# Mutating a minibinder against a four-helix bundle copper-binding protein

The target is a four-helix bundle copper-binding protein from Bacillaceae.

Target sequence: MAIERDKNIIELCISCKDMCADWLEEHNIKSPLQASNDCEKLMLECYDICSYTITALQRETPFAKEICQLCELICESCGNECTSSDSTQTQKCADLCYEVAESCRIRLF

Starting binder: PPRPRRRRRLLRLFRALFRLVTRLMRRADHSDDNPDNEQSGEFLRRILRIIIAFARSIRYEIRRRP

Modelled complex:
Amino acid sequence: MAIERDKNIIELCISCKDMCADWLEEHNIKSPLQASNDCEKLMLECYDICSYTITALQRETPFAKEICQLCELICESCGNECTSSDSTQTQKCADLCYEVAESCRIRLF
Amino acid sequence: PPRPRRRRRLLRLFRALFRLVTRLMRRADHSDDNPDNEQSGEFLRRILRIIIAFARSIRYEIRRRP
Repeated sequence: MAIERDKNIIELCISCKDMCADWLEEHNIKSPLQASNDCEKLMLECYDICSYTITALQRETPFAKEICQLCELICESCGNECTSSDSTQTQKCADLCYEVAESCRIRLF
Repeated sequence: PPRPRRRRRLLRLFRALFRLVTRLMRRADHSDDNPDNEQSGEFLRRILRIIIAFARSIRYEIRRRP
């Protein structure tokens, strides 16, 4: 069922949102003005898109395909920008962003 | 290597537009879900496609990194 597939995306988005939030707090980033590099800026965007995707899919938005396209693109970009970090925390975030992007990609087919 | 100023401008524009559109979509959820909302739904979907184009540009710029 479509809800079953969206449930998996929702669970991954919750995990990713929480991990991004922890990462942002550890780096003292609360707003876009405080983000100084592209990884930090994309971590904020990934947090926001995951947060919105959760509520949108729970409400069965008619825009689910478009939102999943956005989520996939932003989370992949966040992963690409933040991967290869020496920080284990940052690499874990990048890996989870890639998982979210993959689940969104599967939904689009 | 040149600074990726275009990438940062695209991210700023994306964020502003995304926040606006999510507010509009949440307001539509609160209003009636009348079937005659097809015109409103297509307008929002068109704006979403513009935002998706920005997101694709951001991904392209990140992949092009020197």

All structures and effects on binding described here come from computational prediction, not from measurements at the bench.

## Along the binder's second helix

The first mutant, R59Y, is expected to hurt binding badly relative to the starting baseline. Binder R59 forms salt bridges with target E72 and E76 and lies against L73. With tyrosine there, the model cannot place the binder reliably, plausibly because a neutral ring cannot replace that charge pairing.

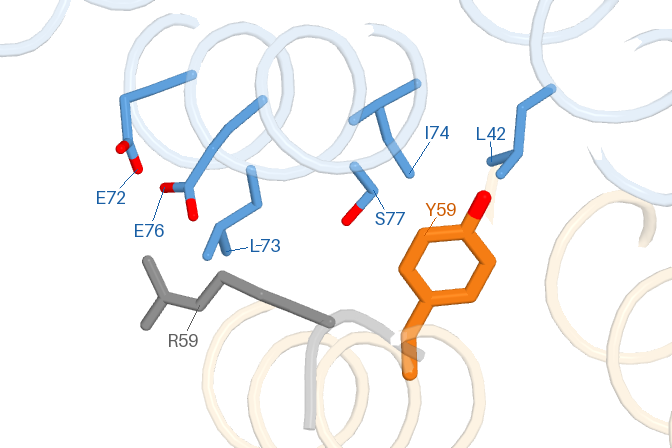
R59Y laid onto the baseline pose near target E72, L73 and E76, with the old side chain gray, the new one orange and target residues blue. In every panel, a dashed line is a polar contact in that particular model; a bond that most other predictions lack is treated as absent in the text.

I51T is expected to help, and it joins the baseline. Threonine keeps isoleucine's contact with target L70, while binder L11 picks up target K41. These small changes do not really explain the gain.

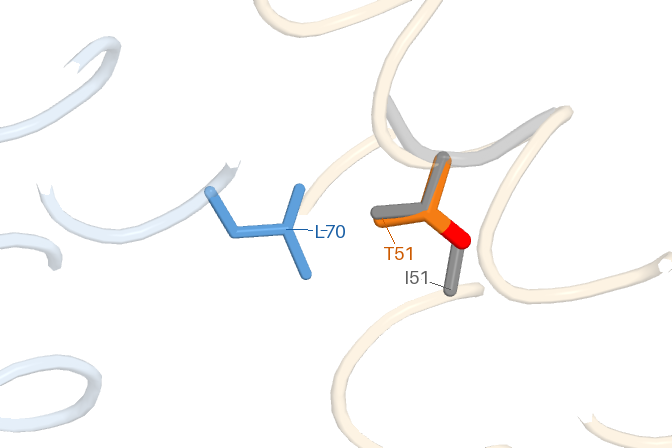
I51T beside target L70.

Next door, I52N is expected to hurt a great deal. Binder I52 rests against target E66, Q69 and L70, and the mutant has no dependable docked position. Polar asparagine is probably a poor cover for the leucine and the carbon portions of its neighbors.

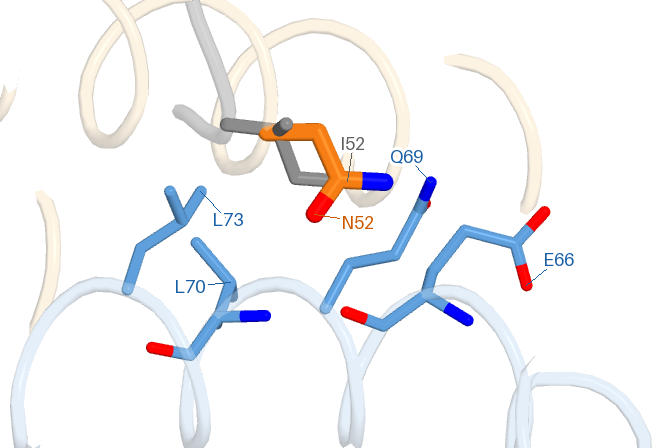
I52N laid onto the baseline pose, with target E66, Q69, L70 and L73.

## Position 21 and the patches around target E81 and L42

V21A, in the first helix, is expected to make no real difference, so valine stays. Neither side chain touches the target consistently in this pose, leaving little for the trim to remove.

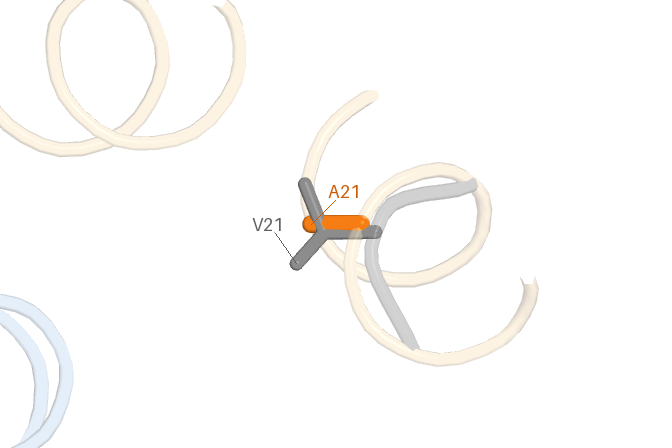
V21A, with no target residue close enough to draw.

A large loss is expected from I62V. Near the end of the second helix, binder I62 sits against target S77 and E81. Valine is only one carbon smaller, yet the predicted docking becomes uncertain, which suggests that isoleucine's full reach matters here.

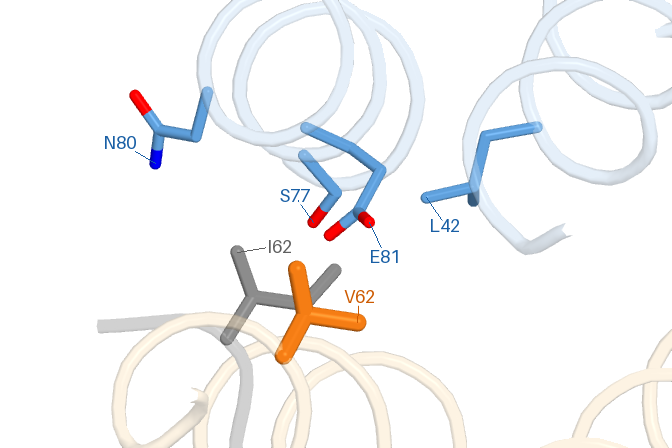
I62V near target S77, N80 and E81.

L11H is also expected to hurt severely. Binder L11, early in the first helix, leans on target K41 and L42, whereas the histidine mutant finds no convincing placement. A flat, polar ring likely suits this greasy contact less well than leucine does.

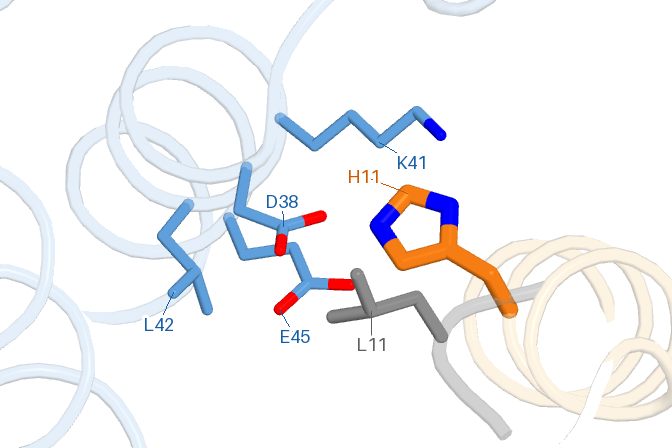
L11H among target D38, K41, L42 and E45.

## The surface around target E66 and F63

Expect I52F to hurt heavily. The baseline isoleucine fits against target E66, Q69 and L70, but with phenylalanine no reliable complex emerges. Being hydrophobic is apparently not enough, and the ring may be too bulky.

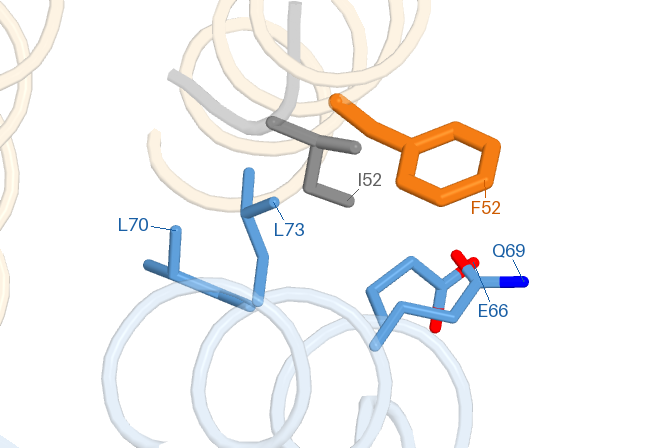
I52F with target E66, Q69, L70 and L73.

I52T is expected to hurt just as broadly, with a large loss and no trustworthy pose in place of those same contacts. Threonine keeps the branching but is shorter and more polar. Taken together, the substitutions at binder position 52 suggest a need for both isoleucine's shape and its nonpolar surface.

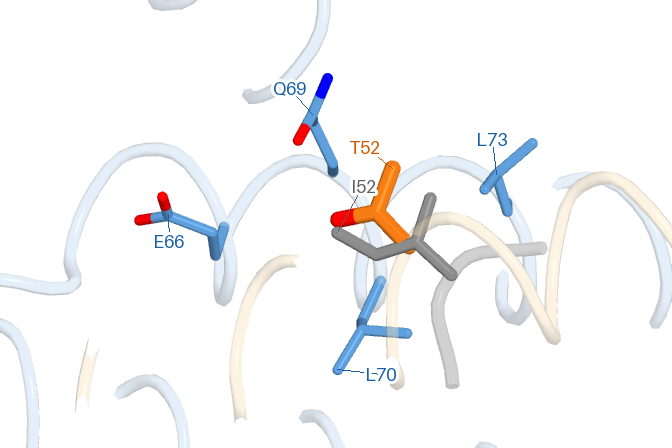
I52T laid onto the baseline pose beside target E66, Q69, L70 and L73.

L44M should leave binding about where it is, and the baseline keeps leucine. In the second helix, either side chain meets F63 in a target loop, so flexible methionine seems to supply an equivalent hydrophobic surface.

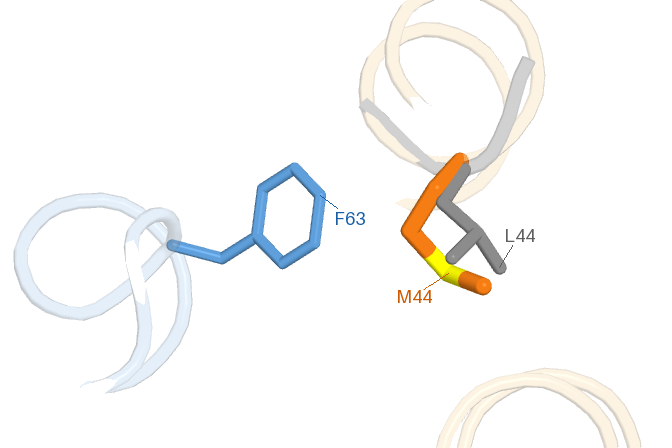
L44M next to target F63.

## The patch around target S77

I62T is expected to hurt sharply. Isoleucine's contacts with target S77 and E81 give way to an unresolved binding mode. Threonine could in principle hydrogen bond to these polar residues, but like valine it is shorter than isoleucine, so lost reach is the simplest shared explanation.

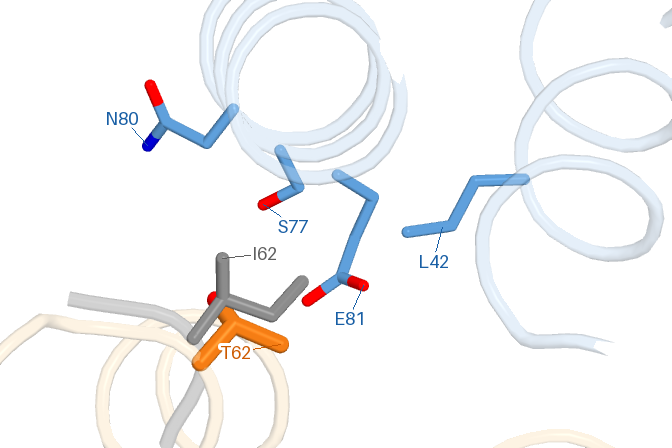
I62T near target S77, N80 and E81.

## The first helix against target Y52 and E45

T22L is expected to help and is carried forward with I51T. Threonine at binder position 22 touches only target Y52, while leucine also reaches D48, probably covering more of the surface beside the ring. Elsewhere, binder F18 adds contacts with target E45 and I74, and binder L11 trades target K41 for D38.

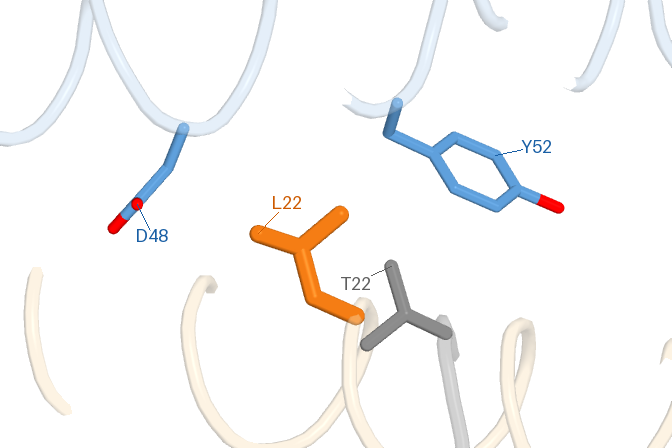
T22L against target D48 and Y52.

For F14Y, the expectation is that it hurts considerably. Binder F14 nestles against target E45, L70 and I74. Tyrosine adds a hydrogen bond to E45 but loses L70. Binder R7 also loses its salt bridge to target E81, and binder L11 and R15 let go of target D38 and P32, respectively. The hydroxyl may keep the ring from seating properly, at a cost the hydrogen bond does not repay.

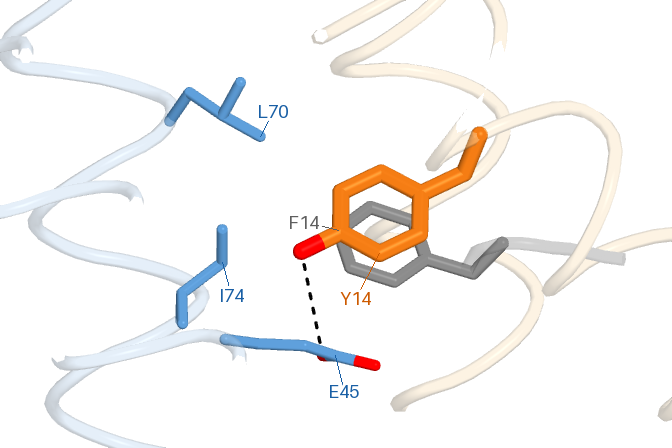
F14Y with target E45, L70 and I74.

The double mutant L11M with F14Y is expected to hurt, though less drastically. Binder L11 contacts target D38 and L42, but methionine only grazes L42, and Y14 holds none of phenylalanine's contacts consistently. Binder L22 also leaves target D48, and binder R65 loses its salt bridge to target E81. Methionine may soften the tyrosine penalty, though the contacts do not show how. Neither mutation is kept.

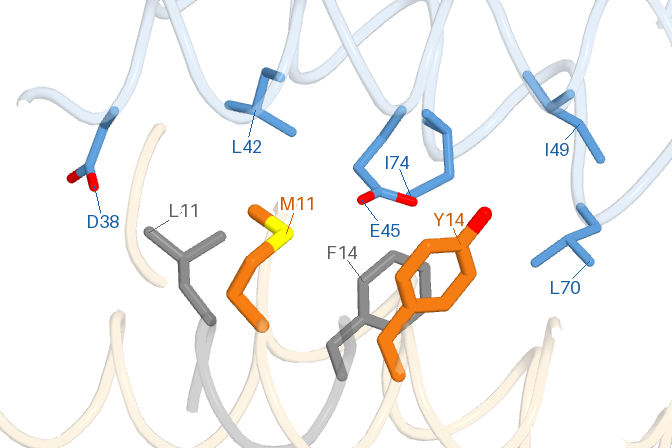
F14Y and L11M near target D38, L42, E45, L70 and I74.

## Both helices, from target E45 to N80

Together, F18S and R59Y are expected to help, and both enter the baseline. Binder F18 spreads over target E45, D48, I49, L70 and I74. The much smaller serine keeps I74 and hydrogen bonds to E45. Binder Y59 gives up arginine's salt bridges to target E72 and E76, instead lying along E76 and S77 and hydrogen bonding to N80. Meanwhile, binder F14 moves from target L70 and I74 to L73 and S77, binder L11 reaches target E81, and binder R7 loses its salt bridge to target D38.

R59Y alone was very costly in the starting design, so context matters. Removing the ring at position 18 may let the helices settle into an arrangement that suits tyrosine. However, F18S is never tried alone, and I51T and T22L are now present too, so neither new mutation can take sole credit.

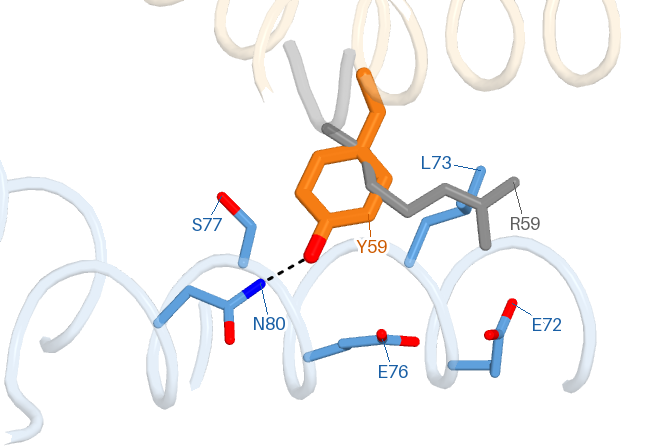
R59Y with target E72, L73, E76, S77 and N80.

## Target P62, F63 and L70

R45I is expected to hurt. In the second helix, binder R45 hydrogen bonds to the backbone of target P62, pairs with E66 and lies against F63. Isoleucine retains only the F63 contact, and binder L44 and L48 lose theirs with that ring. New contacts elsewhere, such as binder A28 with target F63, do not compensate. Arginine's long stem and charged tip probably help anchor this loop.

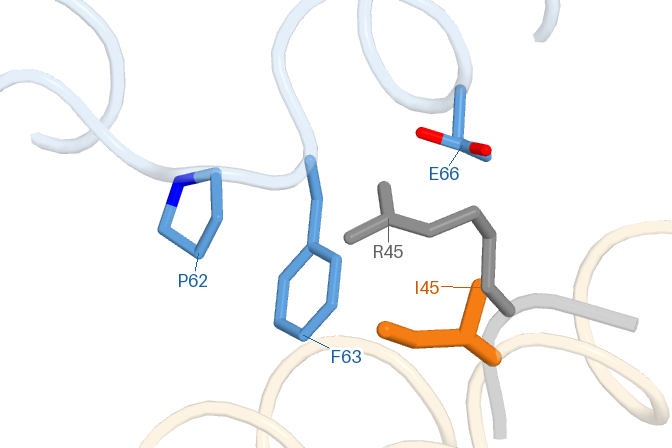
R45I beside target P62, F63 and E66.

On the present baseline, V21A is expected to hurt substantially. Binder V21 now touches target L70, whereas alanine makes no lasting contact and the binder docks differently. Valine may have taken over part of the hydrophobic role of F18, which would explain why the same mutation was harmless earlier.

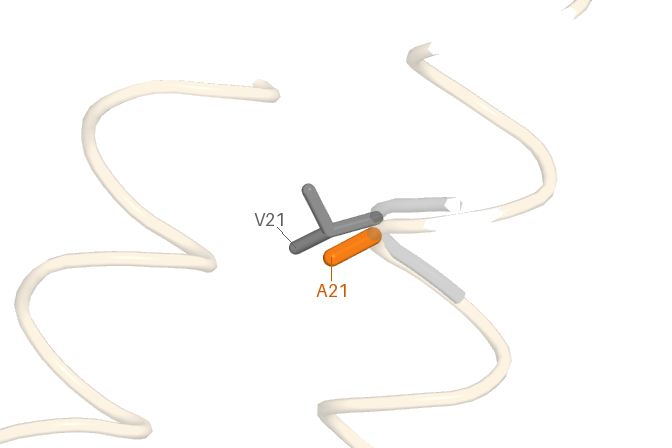
V21A with the old binder laid onto the new pose, and no target residue close enough to draw.

## The first helix at target D38 and D48

L11M combined with R26I is expected to neither help nor hurt appreciably, so the baseline stands. Methionine preserves leucine's contacts with target D38 and E81. Isoleucine stays against target Y52 but cannot form arginine's salt bridge to D48. Binder R7 regains target D38 and binder M25 adds contacts with target Y52 and L70, while binder L22 loses target D48 and binder Y59 loses target E76. The gains and losses may simply cancel.

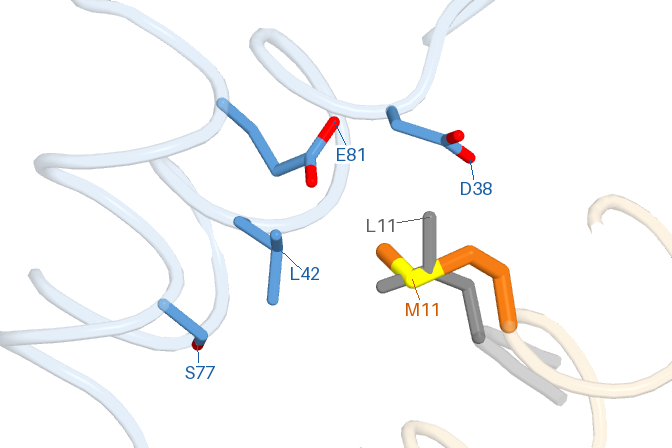
L11M among target D38, L42, S77 and E81.

## What the predictions favor

The best design carries F18S, T22L, I51T and R59Y. It is predicted to bind far better than the start, with a confidently modelled interface.

Best binder: PPRPRRRRRLLRLFRALSRLVLRLMRRADHSDDNPDNEQSGEFLRRILRITIAFARSIYYEIRRRP

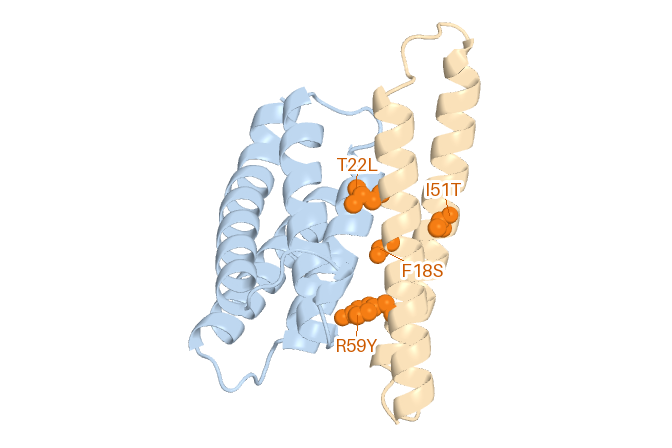
The whole final complex, with the target pale blue, the binder pale orange and side chains that differ from the start as orange spheres.

The predictions favor well-fitted hydrophobic side chains along the binder's first helix: L11 against target D38 and E81, F14 over target L73 and S77, V21 on target L70, and L22 beside target Y52. In the second helix, they favor leucine or methionine at 44 for target F63, and I52 against target E66. Threonine is preferred at 51, although it has no steady contact in the final model.

Among polar contacts, they favor R45 for the target's P62 backbone and E66, and S18 together with Y59 for hydrogen bonds to target E45 and N80. Other binder arginines pair with the acidic surface at target D38, D48, E72 and E81.

The predictions argue against histidine at 11, tyrosine at 14, polar or aromatic replacements at 52, and shorter side chains at 62. Those mutants all predate the S18 and Y59 pair, and I62 no longer makes a steady contact afterward. With that pair in place, avoid alanine at 21 and isoleucine at 45. Since R59Y and V21A each fare differently on different baselines, recheck any preference once the contacts around it shift.